# Interface substitutions in a minibinder against an alveolate dUTPase

The starting design was a 67-residue minibinder modelled with two helices lying against deoxyuridine 5'-triphosphate nucleotidohydrolase (dUTPase) from Alveolata. All structures and binding effects described here were inferred by computation, not observed in experiments.

Target sequence: MHLKVKPLNDAARELYSNHGHYHAGDSGLDLFVVQDQTIAAGTTGFVNLGIQCSASEGDKGVSFLLFPRSSIAKTPLRLCNGVGLIDAGYRGELKAALDNIRGEDYTVKKGDRLVQAVSFKGDSITFEMVDELDATSRGQGGFGSTSVTPTISNTDETMAAAKRPFDAISPPL

Starting binder sequence: SKLREAYIEFAEKFQKEALKAYDALKKKLPGGKDKEGFEKEMLKILAFVLEYQAEKAEYLAALAAEQ

Predicted starting complex, target first:
């Protein structure tokens, strides 16, 4: 699986361009916290990973997973839905939805690696830094892929918003 | 807080088991030579995730009802 990675700020560009924890042929790509963020006790925080991605297998756009890394076990944070799903058509910023399950606020720090990108097929991951994703070929089956753009996973929160864009879930209501 | 302590224990147990399952999955990578083994482990992870989501929803509903 090949990832084209667009950094959204200088911190992301620095962290992902100098990715000291990636080796060619790895089955997971560690993703970075790009700014300090505090997650209040007993709440869910959406931690910015500072990038937009396009994943492909050849000319075909593919979905991929976000898994927790073992480093998360030292924190009060848990991945909200157990795993994240990044849809093949999603072009928003990658975020990690993390529950703080303990009674104290917790601050994630720039450079922390709490989650990783993993292929559905278990293929090795390659990546390149790009300035724009629009130049990426997306070979989704058929014309103008109908992929819903969930941010992190197809959970009931994300799926409910995606399923009702024009009648029940239009934000102006 | 008894219900909150149960939720914390549940969430910590889930993540310990999930991390073990991810480690087992990585041992079947890469190269696709054991495609059936990989698919079996991936299905176990997804089933485990679905159980987590269902039990979490029950805990959140119970916590809301305490108000």
């Amino acid at each position: 699986m090949h990832l084209k990675v667009k950094p959204l700020n200088d911190a992301a560009r620095e962290l992902y361009s100098n990715h000291g924890h990636y080796h060619a042929g790895d089955s997971g790509l560690d993703l970075f916290v790009v700014q300090d963020q505090t997650i209040a006790a007993g709440t869910t925080g959406f931690v910015n990973l500072g990038i937009q991605c396009s994943a492909s297998e050849g000319d075909k756009g593919v979905s991929f997973l976000l898994f927790p890394r073992s480093s998360i076990a030292k924190t009060p944070l848990r991945l909200c839905n157990g795993v994240g799903l990044i849809d093949a058509g999603y072009r928003g910023e990658l975020k990690a939805a993390l529950d703080n399950i303990r009674g104290e606020d917790y601050t994630v720090k720039k450079g922390d690696r709490l989650v990783q990108a993993v292929s559905f097929k278990g293929d090795s991951i390659t990546f390149e830094m790009v300035d724009e994703l629009d130049a990426t070929s997306r070979g989704q089956g058929g014309f103008g892929s109908t992929s819903v753009t969930p941010t992190i996973s197809n959970t009931d929160e994300t799926m409910a918003a995606a399923k009702r864009p024009f009648d029940a879930i239009s934000p102006p209501l | 807080s008894k219900l909150r302590e149960a939720y914390i224990e549940f969430a910590e147990k889930f993540q310990k088991e999930a991390l073990k399952a991810y480690d087992a999955l990585k041992k079947k990578l890469p190269g696709g030579k054991d495609k059936e083994g990989f698919e079996k482990e991936m299905l176990k992870i997804l089933a485990f995730v679905l159980e987590y989501q269902a039990e979490k929803a029950e805990y959140l509903a119970a916590l809301a009802a305490e108000q």

On binder helix 1, Glu12 formed salt bridges with target Arg78 and Arg102, while Gln15, Leu19 and Tyr22 lay along the target segment from Phe67 to Ile72. On helix 2, Phe38 rested against target Lys121 and Gly122, and Met42 against target Leu65, Phe67 and Phe120. Binder Val49, Tyr52, Gln53 and Lys56 followed the target loop from Cys80 to Val83. Each mutant was made from, and compared with, the incumbent, meaning the best design up to that point.

## Helix 1 and the target's Cys80–Val83 loop

Changing binder Tyr22 to Val together with Lys56 to Thr was expected to reduce affinity. Tyr22 had packed against target Phe67 and Pro68 and hydrogen-bonded to the Gly82 backbone, while Lys56 had reached the target's Cys80 backbone and Asp99 carboxylate. The mutant could not be placed reliably. Both shorter side chains probably fell short of these partners, but their effects could not be separated.

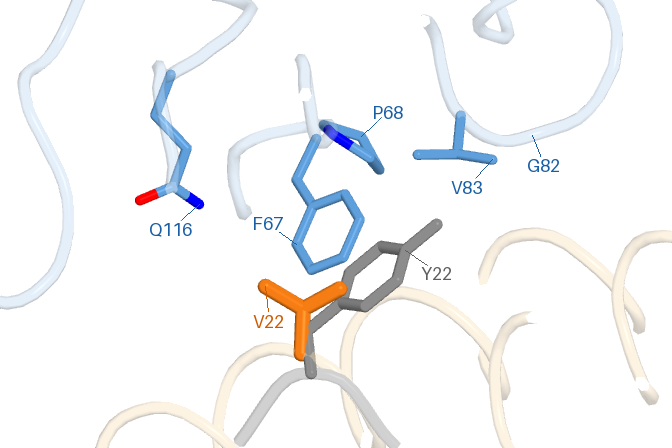
Binder Tyr22 to Val near target Phe67, Pro68 and Gly82, with the old side chain in gray, the new one in orange and target residues in blue. Each close-up shows one of several predicted models, with close polar atoms joined by dashes; a bond that most other predictions lack is treated as absent in the text.

Binder Arg4 to Phe was expected to reduce affinity greatly. Arg4 had only grazed target Gly42, Ile101 and Arg102, yet the mutant had no dependable binding geometry. Such marginal contacts did not explain the loss.

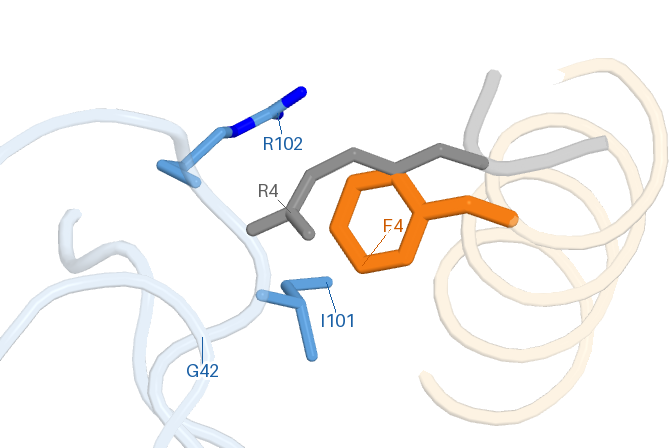
Binder Arg4 to Phe, with target Gly42, Ile101 and Arg102.

For binder Tyr22 to His, a large reduction in affinity was expected. No trustworthy model of the complex emerged. Histidine, being smaller and more polar, may have covered target Phe67 and Pro68 poorly and lacked the reach to bond with the Gly82 backbone.

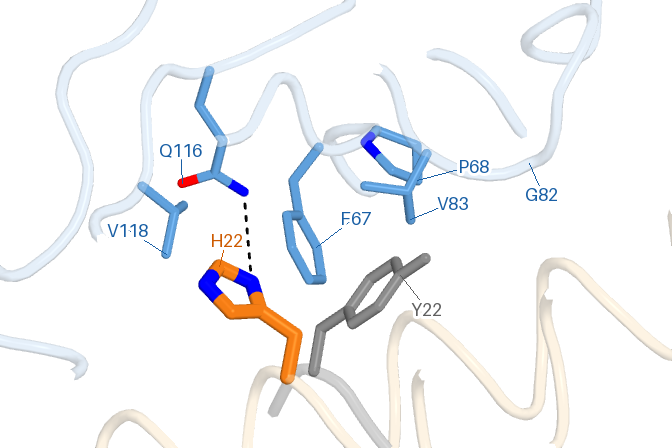
Binder Tyr22 to His, with target Phe67, Pro68, Gly82 and Val118.

Binder Gln53 to His was expected to reduce affinity sharply. Glutamine had lain against target Asn81 and hydrogen-bonded to its backbone, whereas the mutant's placement was uncertain. A rigid ring probably could not reproduce the geometry of the flexible amide.

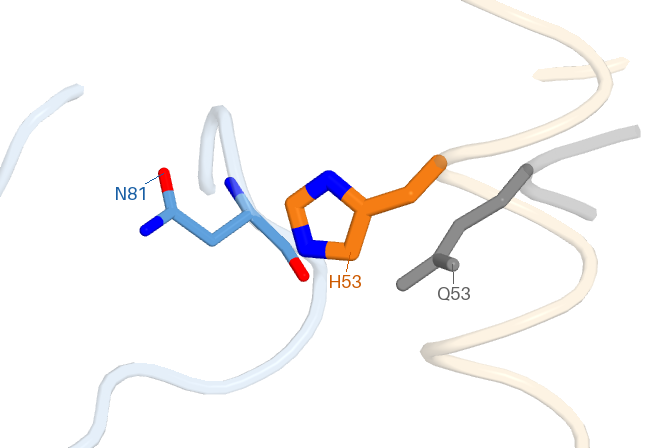
Binder Gln53 to His beside target Asn81.

## The start of helix 2 and the target's Phe120–Gly122 loop

Binder Lys35 to Pro was expected to enhance affinity greatly. Lysine had made no lasting contact, whereas proline packed against target Lys121. The binder shifted, gaining a backbone-to-backbone hydrogen bond from its Gly32 to target Gly122, while its Leu29 left that glycine. Binder Gln15 also reached target Pro68, and binder Leu46 met target Leu65. Proline restricts the backbone and often suits the first turn of a helix, so it may have steadied this corner against the target loop. This mutant became the incumbent.

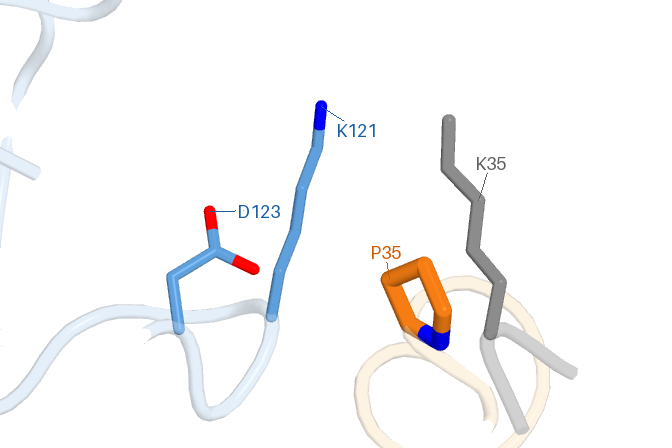
Binder Lys35 to Pro near target Lys121 and Asp123, with the old binder superposed on the new pose.

In the Pro35 background, binder Phe38 to Gln was expected to reduce affinity substantially. The ring had spanned target Phe120, Lys121 and Gly122, but glutamine kept only Gly122, adding a hydrogen bond to its backbone. The binder moved and, among other changes, lost the hydrogen bond from its Gly32 and the packing of its Pro35. New polar contacts apparently could not compensate for a broad aromatic surface.

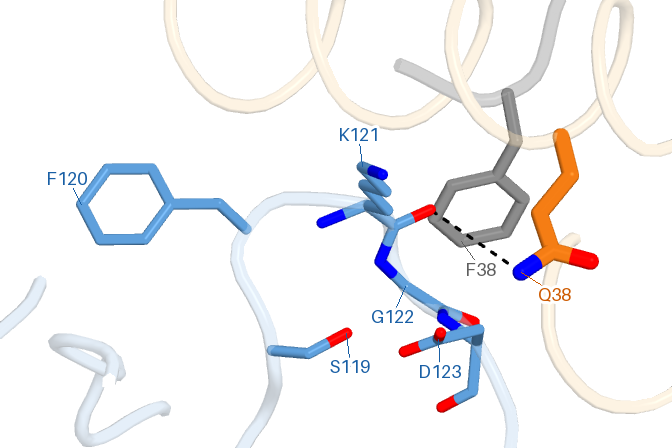
Binder Phe38 to Gln, with target Phe120, Lys121 and Gly122.

A large drop in affinity was expected for binder Glu39 to Asp. Glutamate had merely brushed target Phe120 and Lys121, and the mutant could not be positioned with confidence. The contacts offered little explanation, although aspartate's shorter reach and lower helix propensity may have mattered.

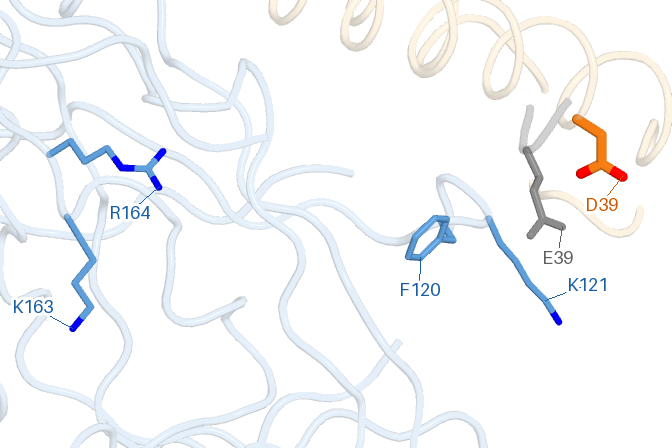
Binder Glu39 to Asp, with target Phe120, Lys121, Lys163 and Arg164.

## Flanks and contact faces of the two helices

Binder Leu50 to Phe was expected to leave affinity about the same, and was not carried forward. Leucine had packed against target Ile152 and Met159, whereas phenylalanine found no consistent partner. This suggested that those contacts contributed little.

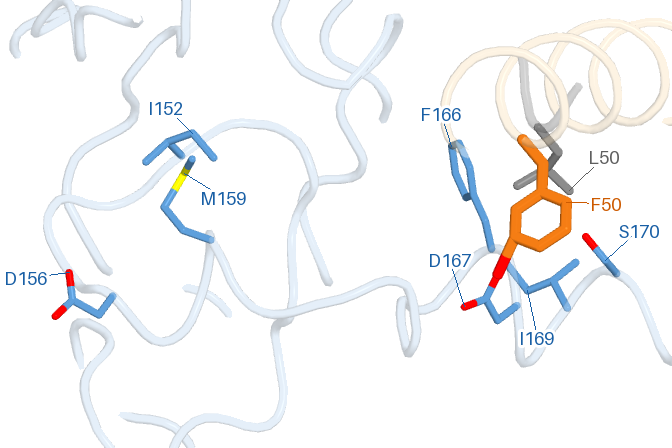
Binder Leu50 to Phe, with target Ile152, Met159 and Phe166.

Changing binder Gln15 to Ile was expected to reduce affinity greatly. Both side chains packed against target Pro68, Ile72 and Arg78, so the local partners did not account for the result. The binder shifted, its Arg4 gaining a hydrogen bond to the target Arg102 backbone and its Pro35 leaving target Lys121. The β-branched side chain may have seated the helix differently.

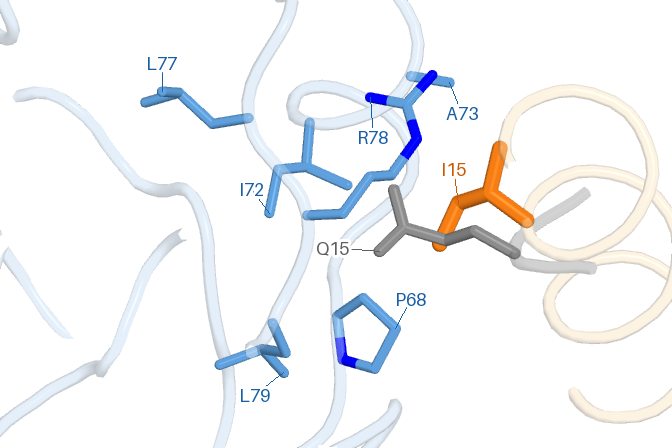
Binder Gln15 to Ile, with target Pro68, Ile72 and Arg78.

With binder Glu36 to Gln, affinity was expected to fall steeply. Neither residue made a stable contact, but the binder moved, separating its Pro35 from target Lys121 and its Leu46 from target Leu65. The negative charge may have helped indirectly, perhaps by stabilizing the N-terminal end of helix 2.

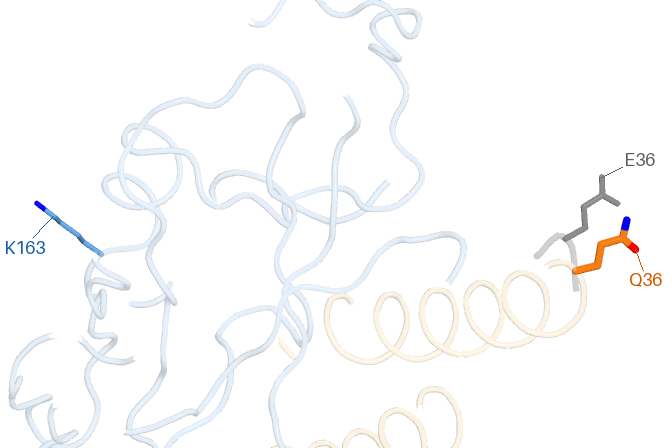
Binder Glu36 to Gln, shown with target Lys163.

Binder Phe38 to Asp was expected to reduce affinity severely. No reliable arrangement of the complex was obtained. A short, charged side chain was presumably unable to cover target Phe120, Lys121 and Gly122, which agreed with the glutamine mutant in pointing to a need for nonpolar bulk.

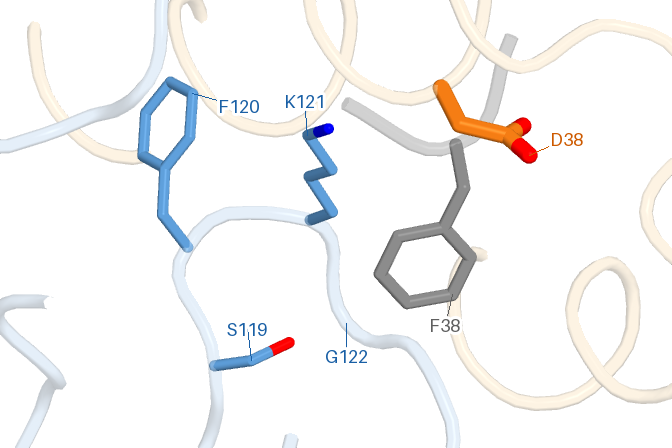
Binder Phe38 to Asp, with target Ser119 through Gly122.

Binder Ala11 to Val was expected to enhance affinity. Alanine had scarcely reached target Arg78 and Ile101, and valine packed against both, probably filling a small gap with its extra methyl groups. In the adjusted pose, binder Glu39 settled against target Phe120 and Lys121, while binder Ile8 left target Ile101 and binder Val49 left target Gly82. The new incumbent carried Val11 and Pro35.

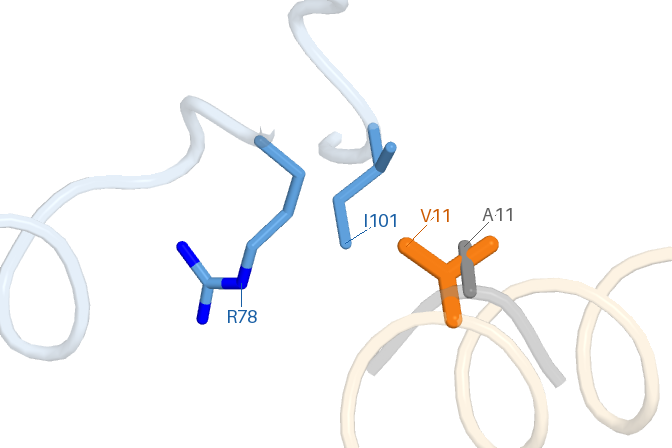
Binder Ala11 to Val beside target Arg78 and Ile101.

## Around the target's Leu65, Phe67, Val83 and Phe120

A large reduction in affinity was expected from binder Val49 to Glu. Valine had rested on target Val83, whereas glutamate lay against target Asn81. As the binder shifted, its Tyr52 lost target Gly82, although its Ile8 regained target Ile101 and its Gln53 bonded to the target Cys80 backbone. Placing a charge at a nonpolar contact probably cost more than these gains returned.

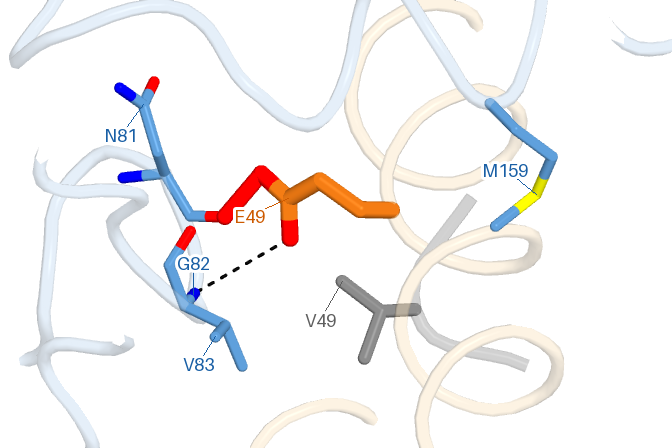
Binder Val49 to Glu, with target Asn81, Gly82 and Val83.

Combining binder Phe38 to Gln with Met42 to Val was expected to reduce affinity greatly. Gln38 only skimmed target Lys121 through Asp123, and Val42 touched target Phe120 instead of Leu65 and Phe67, which methionine had reached. The binder shifted, adding contacts along helix 1 but parting its Pro35 from target Lys121 and its Glu39 from target Phe120. Lost nonpolar packing was a plausible cause. Because Gln38 had already been unfavorable alone, the share due to Val42 remained unknown.

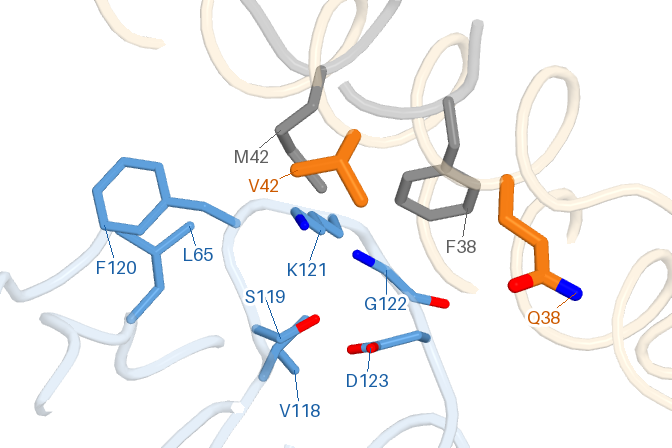
Binder Met42 to Val and Phe38 to Gln, with target Leu65 and Val118 through Asp123.

Binder Tyr22 to Glu was expected to reduce affinity sharply. In the incumbent, the ring lay against target Phe67 and Val118, and glutamate exchanged this packing for a hydrogen bond to target Gln116. The accompanying movement added contacts for binder Leu19 and Tyr52 but removed some from Glu12, Pro35 and Glu39. Together with the valine and histidine mutants, this suggested that the site preferred a large aromatic side chain.

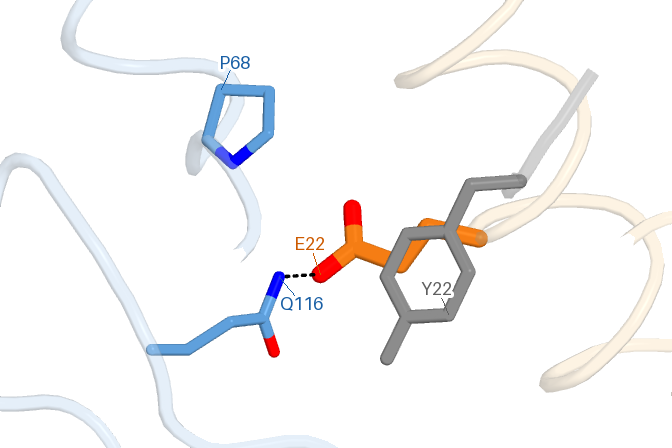
Binder Tyr22 to Glu near target Pro68 and Gln116, with the old binder superposed on the new pose.

Binder Ala18 to Leu, made together with Glu51 to Ala, was expected to enhance affinity. Ala18 had lacked a steady partner, whereas leucine reached target Phe67, Pro68 and Val83, and a shift brought binder Leu19 against target Ser70. Binder position 51 made no persistent contact in either form. Filling the hydrophobic space with Leu18 was the likelier explanation, but neither substitution was tested alone. Both passed into the incumbent.

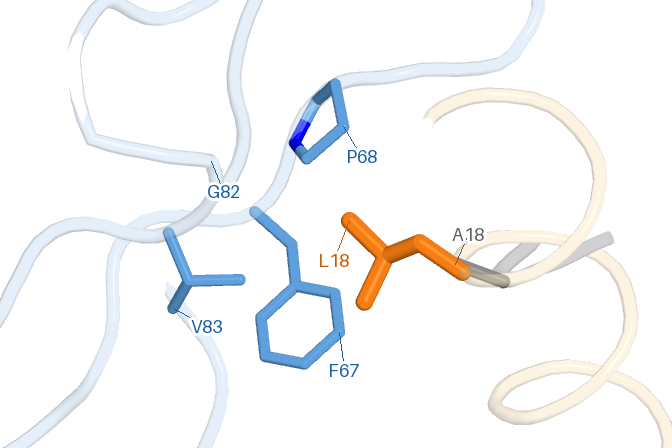
Binder Ala18 to Leu, with target Phe67, Pro68, Gly82 and Val83.

In this background, binder Glu39 to Asp was expected to reduce affinity. Glutamate now packed against target Phe120 and Lys121, which aspartate hardly reached, and binder Val49 gained a contact with target Ile152. Since aspartate kept the charge yet was unfavorable in both backgrounds, side-chain length or helix propensity probably mattered.

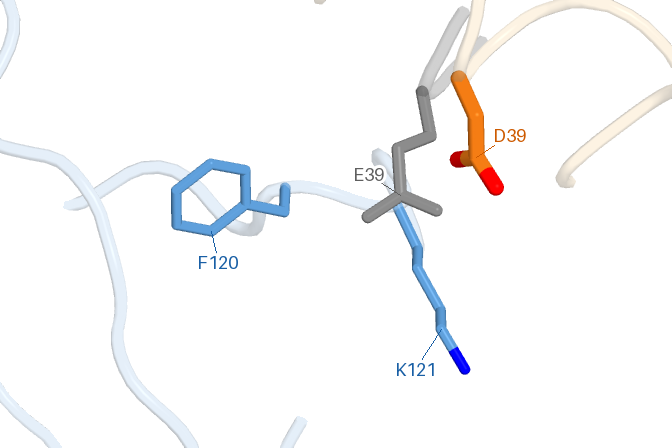
Binder Glu39 to Asp beside target Phe120 and Lys121.

## The interface as a whole

The best design of the series carried Ala11 to Val, Ala18 to Leu, Lys35 to Pro and Glu51 to Ala. Together, these binder substitutions were expected to enhance affinity greatly over the starting design, and the interface was predicted with confidence.

Final binder sequence: SKLREAYIEFVEKFQKELLKAYDALKKKLPGGKDPEGFEKEMLKILAFVLAYQAEKAEYLAALAAEQ

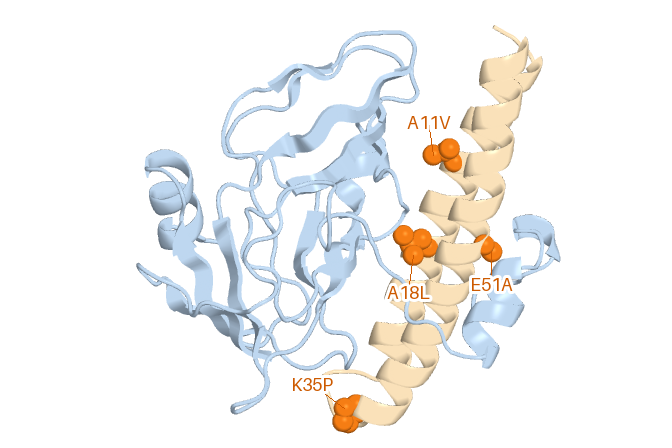
The whole final complex, with the target in pale blue, the binder in pale orange and side chains that differ from the start as orange spheres.

The predictions favored a binder that covered the target's Leu65, Phe67, Pro68, Val83 and Val118 with largely nonpolar side chains. The best design did so with an aromatic Tyr22, supported by Leu18, Leu19, Met42, Leu46 and Val49. Against the target's Phe120–Gly122 loop, the preferred binder residues were a rigid Pro35, an aromatic Phe38 and a long Glu39, with Glu36 nearby and a backbone hydrogen bond from Gly32.

Near target Arg78 and Ile101, the predictions preferred valine to alanine at binder position 11 and glutamine to isoleucine at 15, alongside the salt bridges of Glu12. At the target's Cys80, Asn81 and Asp99, they favored keeping the long, flexible hydrogen-bond donors Gln53 and Lys56 on the binder, although the lysine was never changed alone.

The predictions disfavored smaller polar or charged residues at binder positions 22 and 38, a carboxylate at 49, histidine at 53 and aspartate at 39. They also argued against treating positions with little contact as free to vary, since binder Arg4 to Phe and Glu36 to Gln were each expected to reduce affinity greatly.